An asparagine in a loop of the target, a bacterial SnoaL-like domain-containing protein, is the landmark of this binding site. It follows a proline, and side chains from both helix 3 and helix 4 of a 65-residue minibinder gather around it. The rest of the site spreads over strands, other loops and one face of a helix.

Target sequence: MTNEEVKGIIENYVQAYNSFDVEGMARLLHTDIVFRNYSNGELNTETKGIEAFRELAEKSAKIFSSRRQTILACLVMDDKAEVQIDYEGTLAIDLPNGLKAGDTLQLKGKSIFMIKEGKVSLIEDYS

Starting binder: SEEELEKLSKEERREAKKELVKKFREKGVDAEQEVIVMVAEATFDKTPKENQIKFLRFLLNFLKQ

Backbone model:
Amino acid sequence: MTNEEVKGIIENYVQAYNSFDVEGMARLLHTDIVFRNYSNGELNTETKGIEAFRELAEKSAKIFSSRRQTILACLVMDDKAEVQIDYEGTLAIDLPNGLKAGDTLQLKGKSIFMIKEGKVSLIEDYS
Amino acid sequence: SEEELEKLSKEERREAKKELVKKFREKGVDAEQEVIVMVAEATFDKTPKENQIKFLRFLLNFLKQ
């Protein structure tokens, strides 16, 4: 795929995320999608396959009343993209750490996307 | 001990978080619990000591079950 096509897929994925459109996110994913979340350099969450991803994504969407990923930079190489992302969200629920519904969260991070057969096959979030 | 959580330094709280989150996930938690812990973990360093201790206490209480 061209770099433009890869960027387009990532932009569509982020737009679906921002719209709380889990089915829109899922349509962009390979059935063998692997999702990994790293925090402080340690792998802490992994899903394999579209059904596990969808379940996690649906639960994630429910904890926010608003959320937004903003693409700050995107470097594409050989169907792989490294994306600098600003995450912002407002909680819809209280969390067990004492944060309350209505509290805002802001994080900067990096996401790695890989494309296979015109679909996103890997998402790795680093924060 | 939960009472000893209050005595931990900032660095000790980070290390305790790493260990407790690892054990939490080793128990085979559901997606809702996973997402809640993922968000609390991602914001841990940006929250005050009292929030950090509440999270650590939550993890300890979960692991007693």

All structures and binding outcomes here come from computation, not from experiment.

The landmark is the target's Asn97, beside Pro96. Binder helix 3 runs across the site from the target's helix to its strands, while helix 2 reaches the target's Glu42 and Asn44. Each round makes replacements in the binder and compares the result with the working design, the best one so far.

## Round 1: positions 32 and 58

The pair p.Glu32Asp + p.Phe58Leu is expected to hurt badly. In the starting binder, Glu32 of helix 3 only grazes the target's Lys59, while Phe58 of helix 4 rests on the target's Pro96. Aromatic rings make good partners for proline, so losing the ring may matter. However, the variant cannot be placed reliably on the target, and neither replacement can be singled out.

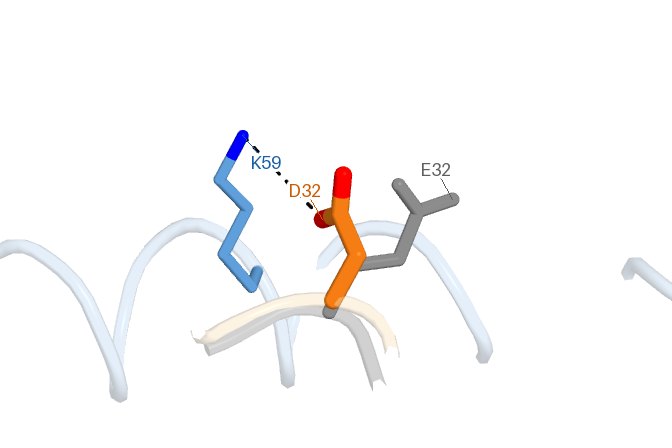
The binder's p.Glu32Asp beside target Lys59, with the old side chain gray, the new one orange and the target blue. Here and below, any dashes link polar atoms that lie close in one sampled model; the text goes by what most predictions agree on, which may be fewer bonds.

## Round 2: positions 41 and 55

With p.Glu41Asp + p.Phe55Asn, the predicted loss is large. Binder Glu41, in helix 3, lies against the target's Ser39 and hydrogen-bonds to its Asn44, and binder Phe55, in helix 4, covers target Asn97. Aspartate has less reach, and asparagine offers less surface than a phenyl ring. Either could contribute, though the variant yields no dependable complex to inspect.

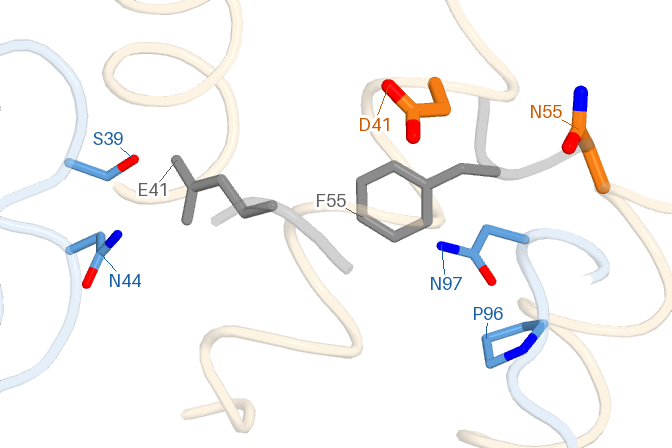
The p.Glu41Asp + p.Phe55Asn variant overlaid on the earlier pose, with target Ser39, Asn44, Pro96 and Asn97.

## Round 3: positions 31 and 45

The replacements p.Ala31Asp + p.Asp45Leu bring a large predicted loss. Near one end of binder helix 3, Ala31 sits against the target's Glu55 and Leu56; near the other, Asp45 just reaches the target's Asn40. A carboxylate at position 31 would face a like charge and a hydrocarbon, plausibly a poor match for both. That remains an inference, since the variant's placement is uncertain.

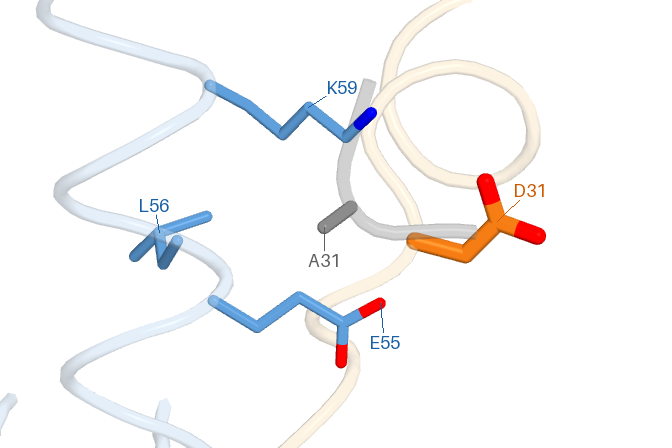
The binder's p.Ala31Asp, overlaid on the earlier pose, with target Glu55, Leu56 and Lys59.

## Round 4: positions 38 and 58

Combining p.Met38His + p.Phe58Met is expected to hurt severely. Binder Met38, midway along helix 3, leans on the target's strand residue Asn37, and histidine is stiffer and more polar. The other replacement again takes the aromatic ring away from target Pro96. No trustworthy arrangement emerges to show which matters more.

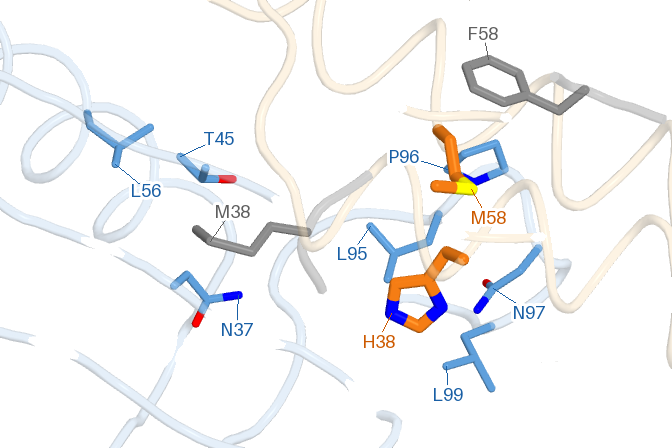
The p.Met38His + p.Phe58Met variant superposed on the earlier pose, among target residues including Asn37, Thr45 and Pro96.

## Round 5: positions 46 and 58

For p.Lys46Val + p.Phe58Ile, the result is a heavy predicted loss. Binder Lys46, at the end of helix 3, lies along the target's Leu107, which valine may be too short to reach. Both new residues branch close to the backbone, a shape that helices tend to disfavor. Every variant so far that lacks the binder's Phe58, including this one, has no well-defined complex, but each also carries another replacement.

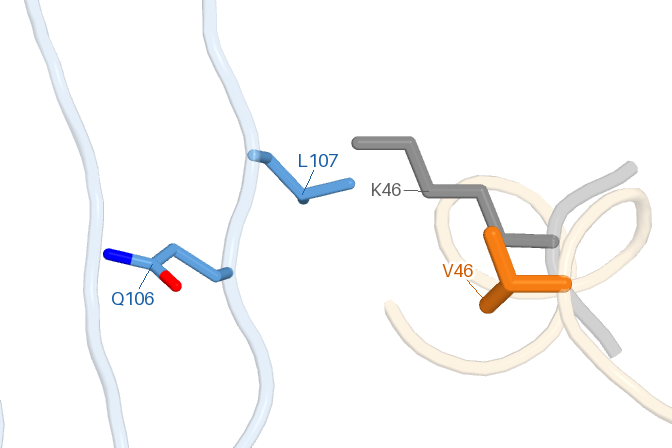
The binder's p.Lys46Val beside target Gln106 and Leu107.

## Round 6: positions 42 and 55

Together, p.Ala42Thr + p.Phe55Asn are expected to hurt greatly. Binder Ala42, in helix 3, skims the target's Ser39, Leu107 and Ser127, and threonine might crowd that space. The binder also gives up the ring that meets target Asn97. As in round 2, its placement becomes unreliable, which casts suspicion on the shared replacement without isolating it.

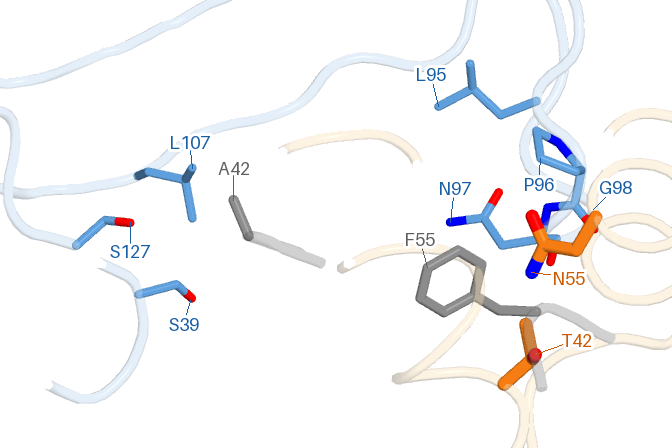
The p.Ala42Thr + p.Phe55Asn variant overlaid on the earlier pose, with target residues including Ser39, Asn97, Leu107 and Ser127.

## Round 7: positions 36 and 51

The pair p.Ile36Val + p.Asn51Tyr is predicted to be roughly neutral. In binder helix 3, the smaller Val36 still touches target Pro96. In helix 4, Asn51's hydrogen bond to the backbone of target Asn97 gives way to a tyrosine spread over the target's Asn97, Gly98 and Leu99, perhaps an even trade. Elsewhere, binder Asp45 gains a hydrogen bond to target Asn40, while binder Glu34 loses its bond to target Thr45. The starting binder remains the working design.

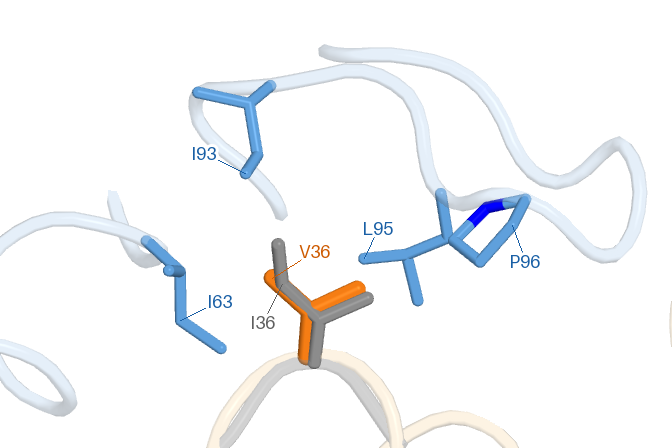
The binder's p.Ile36Val among target Ile63, Ile93, Leu95 and Pro96.

## Round 8: positions 32 and 40

Introducing p.Glu32Asp + p.Ala40Gly gives a steep predicted loss. Binder Ala40 sets its methyl group against target Asn97. Glycine removes that group and may loosen helix 3, while aspartate shortens the acid near target Lys59. With no credible model of the complex, these effects cannot be separated.

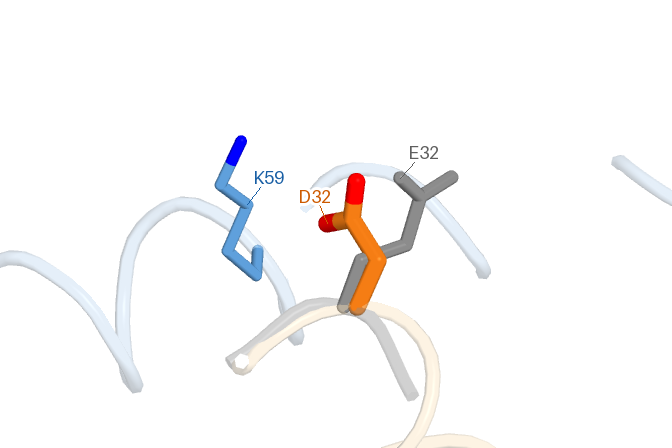
The binder's p.Glu32Asp next to target Lys59.

## Round 9: positions 32 and 45

The combination p.Glu32Asp + p.Asp45Val is expected to hurt sharply. The original binder residues only brush the target's Lys59 and Asn40, respectively, so their contacts do little to explain why the variant finds no convincing fit. All the variants with Asp32 fare badly, possibly in part because aspartate supports a helix less well than glutamate.

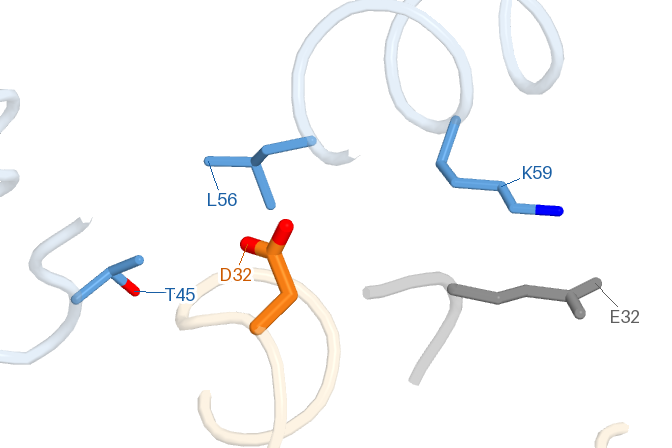
The binder's p.Glu32Asp, superposed on the earlier pose, with target Thr45, Leu56 and Lys59.

## Round 10: positions 51 and 54

From p.Asn51Arg + p.Lys54Ala comes a large predicted loss. Both positions in binder helix 4 face target Asn97: Asn51 bonds to its backbone, and Lys54 lies against it. Round 7 suggests that the hydrogen bond can be traded away, so the trouble may be arginine's fit, the missing lysine chain, or both. The modelled complex is too uncertain to tell.

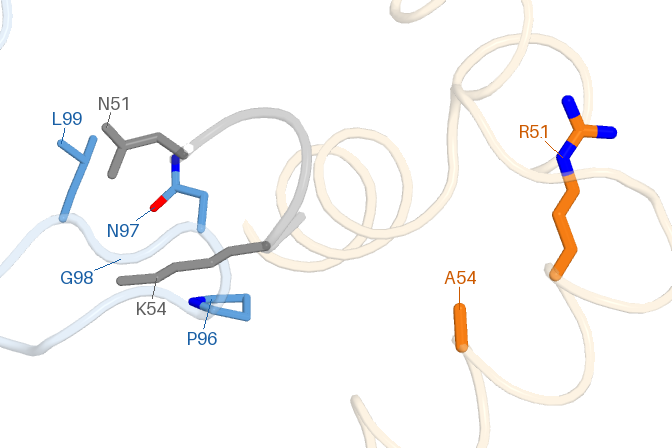
The p.Asn51Arg + p.Lys54Ala variant overlaid on the earlier pose, with target Pro96, Asn97, Gly98 and Leu99.

## Round 11: positions 35 and 62

The replacements p.Val35Ala + p.Phe62Tyr are expected to help, and both enter the working design. Binder Val35, in helix 3, meets Leu56, Lys59, Ser60 and Ile63 of the target's helix; alanine keeps only Lys59 and Ser60. Meanwhile binder Glu32 settles against target Lys59, and binder Met38 reaches target Phe35. The smaller side chain may let its neighbors sit closer. Binder position 62, in helix 4, has no consistent target contact before or after, but an indirect contribution from tyrosine cannot be excluded.

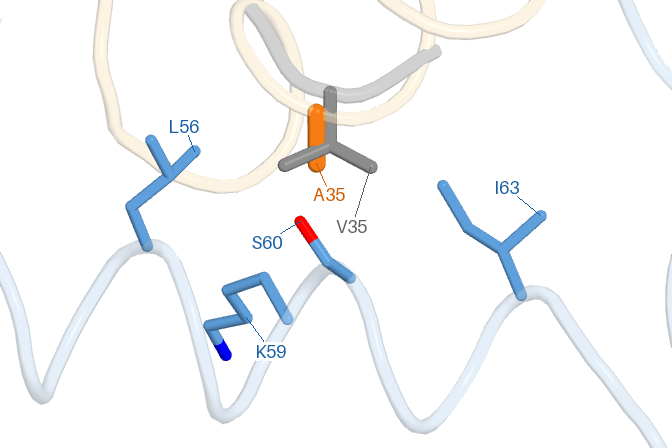
The binder's p.Val35Ala facing target Leu56, Lys59, Ser60 and Ile63.

## Round 12: positions 41 and 46

With p.Glu41Leu + p.Lys46Leu, predicted binding is about unchanged, and the pair is not kept. Binder Leu41 touches target Asn44 but cannot form glutamate's hydrogen bond, and binder Leu46 only skims the target's Gln106 and Leu107. In possible compensation, binder Lys18 forms a salt bridge with target Glu42, and binder Met38 extends to target Leu56.

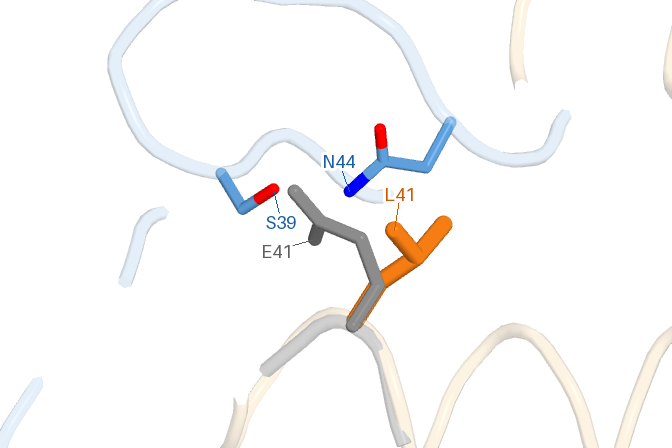
The binder's p.Glu41Leu beside target Ser39 and Asn44.

## Round 13: positions 35 and 38

Making p.Ala35Gly + p.Met38Arg produces a major predicted loss. Binder Gly35 leaves the target's Lys59 and Ser60 and scarcely reaches its Ile63. Binder Arg38 stays on target Thr45 and hydrogen-bonds to target Ser60, but abandons the target's Phe35 and Asn37. Other contacts shift too: the binder gains some, including Val39 with target Leu95, while its Glu32 and Glu34 come away from target Lys59 and Thr45, respectively. A new hydrogen bond apparently does not make up for a disturbed fit along helix 3.

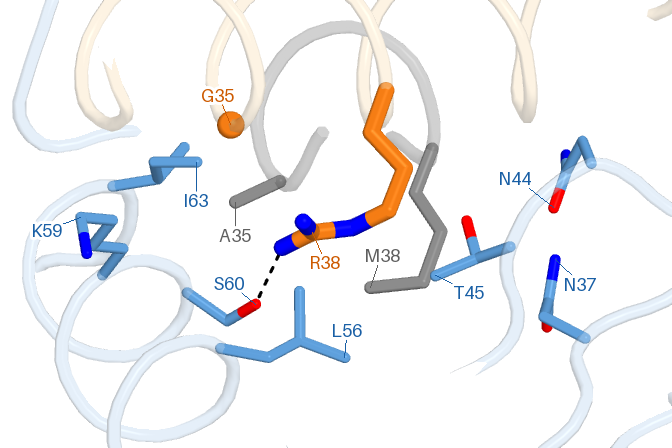
The binder's p.Ala35Gly + p.Met38Arg among target residues including Asn37, Thr45, Lys59, Ser60 and Ile63.

## Round 14: positions 51 and 58

The pair p.Asn51Phe + p.Phe58Leu is expected to hurt considerably. Binder Phe51 rests on the target's Gly98 and Leu99, without the bond to its Asn97. Binder Phe55 also parts from that asparagine, and binder Lys46 from target Leu107, although binder Val39 picks up target Leu95. Leucine at position 58 still meets target Pro96. Since round 7 tolerates a ring at position 51, losing Phe58 is the likelier cause, and merely touching the proline may not be enough.

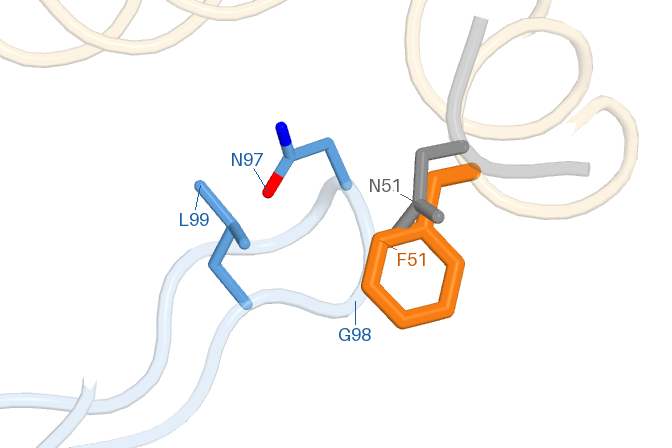
The binder's p.Asn51Phe against target Asn97, Gly98 and Leu99.

## Round 15: positions 14 and 41

The replacements p.Arg14Pro + p.Glu41Val make little predicted difference and are set aside. Binder Arg14, in helix 2, has only a glancing contact with target Asn40, and proline has no lasting one. Binder Val41 touches target Asn44 without a hydrogen bond. As in round 12, binder Lys18 pairs with target Glu42 and binder Met38 reaches target Leu56. Removing the binder's own acid may free that lysine for the target.

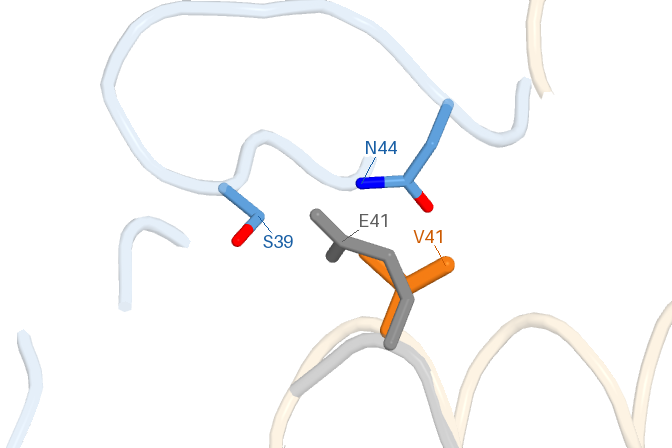
The binder's p.Glu41Val beside target Ser39 and Asn44.

## Round 16: positions 25 and 47

Combining p.Arg25Glu + p.Thr47Leu yields a predicted gain, and both are carried forward. Binder position 25, in helix 2, stays against target Asn44 despite the charge reversal. Position 47, in the loop after binder helix 3, stays against target Leu99, for which leucine is plausibly a better hydrophobic partner than threonine. The partners are unchanged, so the contacts do not reveal which replacement is responsible.

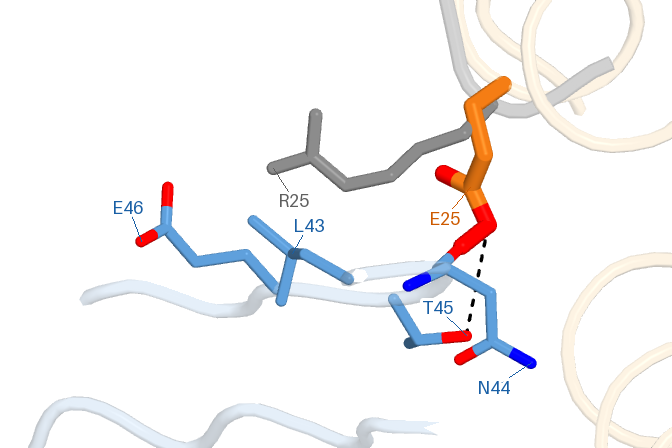
The binder's p.Arg25Glu near target Leu43, Asn44, Thr45 and Glu46.

## What the target wants

The best design overall carries p.Arg25Glu + p.Val35Ala + p.Thr47Leu + p.Phe62Tyr. It represents a large predicted gain over the start, and its interface is modelled with confidence.

Final binder: SEEELEKLSKEERREAKKELVKKFEEKGVDAEQEAIVMVAEATFDKLPKENQIKFLRFLLNYLKQ

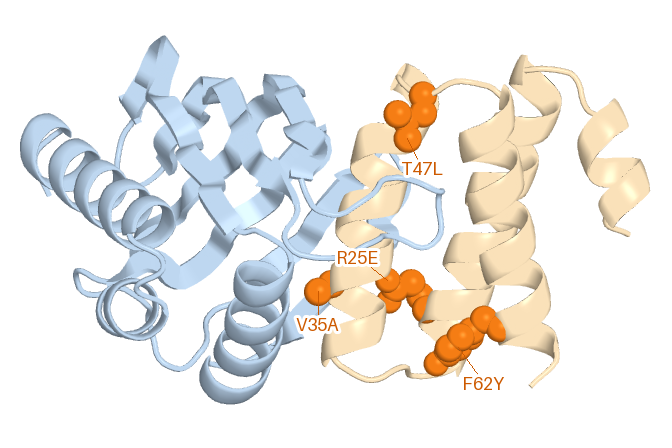
The whole final complex, with the target pale blue, the binder pale orange and side chains that differ from the start as orange spheres.

The predictions favor a binder that cradles the target's Pro96 and Asn97. Binder Ile36 and Phe58 meet the proline, while Ala40, Lys54 and Phe55 surround the asparagine and Asn51 bonds to its backbone. Every variant lacking either phenylalanine fares much worse, though always alongside a second replacement.

Along helix 3, they favor small alanines at positions 31 and 35 facing the target's helix, glutamate at 32 beside target Lys59, and flexible, nonpolar methionine at 38 over the target's Phe35, Asn37 and Thr45. Further hydrophobic contact comes from binder Val39 on target Ile63 and Phe64, and from binder Thr43, Lys46 and Leu47 on target Leu105, Leu107 and Leu99, respectively. Binder Asp45 and Lys46 add hydrogen bonds to the target's Asn40 and Gln106 backbone. The region facing target Asn44 appears more forgiving, accepting glutamate at binder position 25 and glutamate, leucine or valine at 41.

With the caution that paired replacements require, the predictions argue against glycine at binder positions 35 and 40, aspartate at 31, 32 and 41, histidine or arginine at 38, hydrophobic residues at 45, and stripping the aromatic rings from 55 and 58.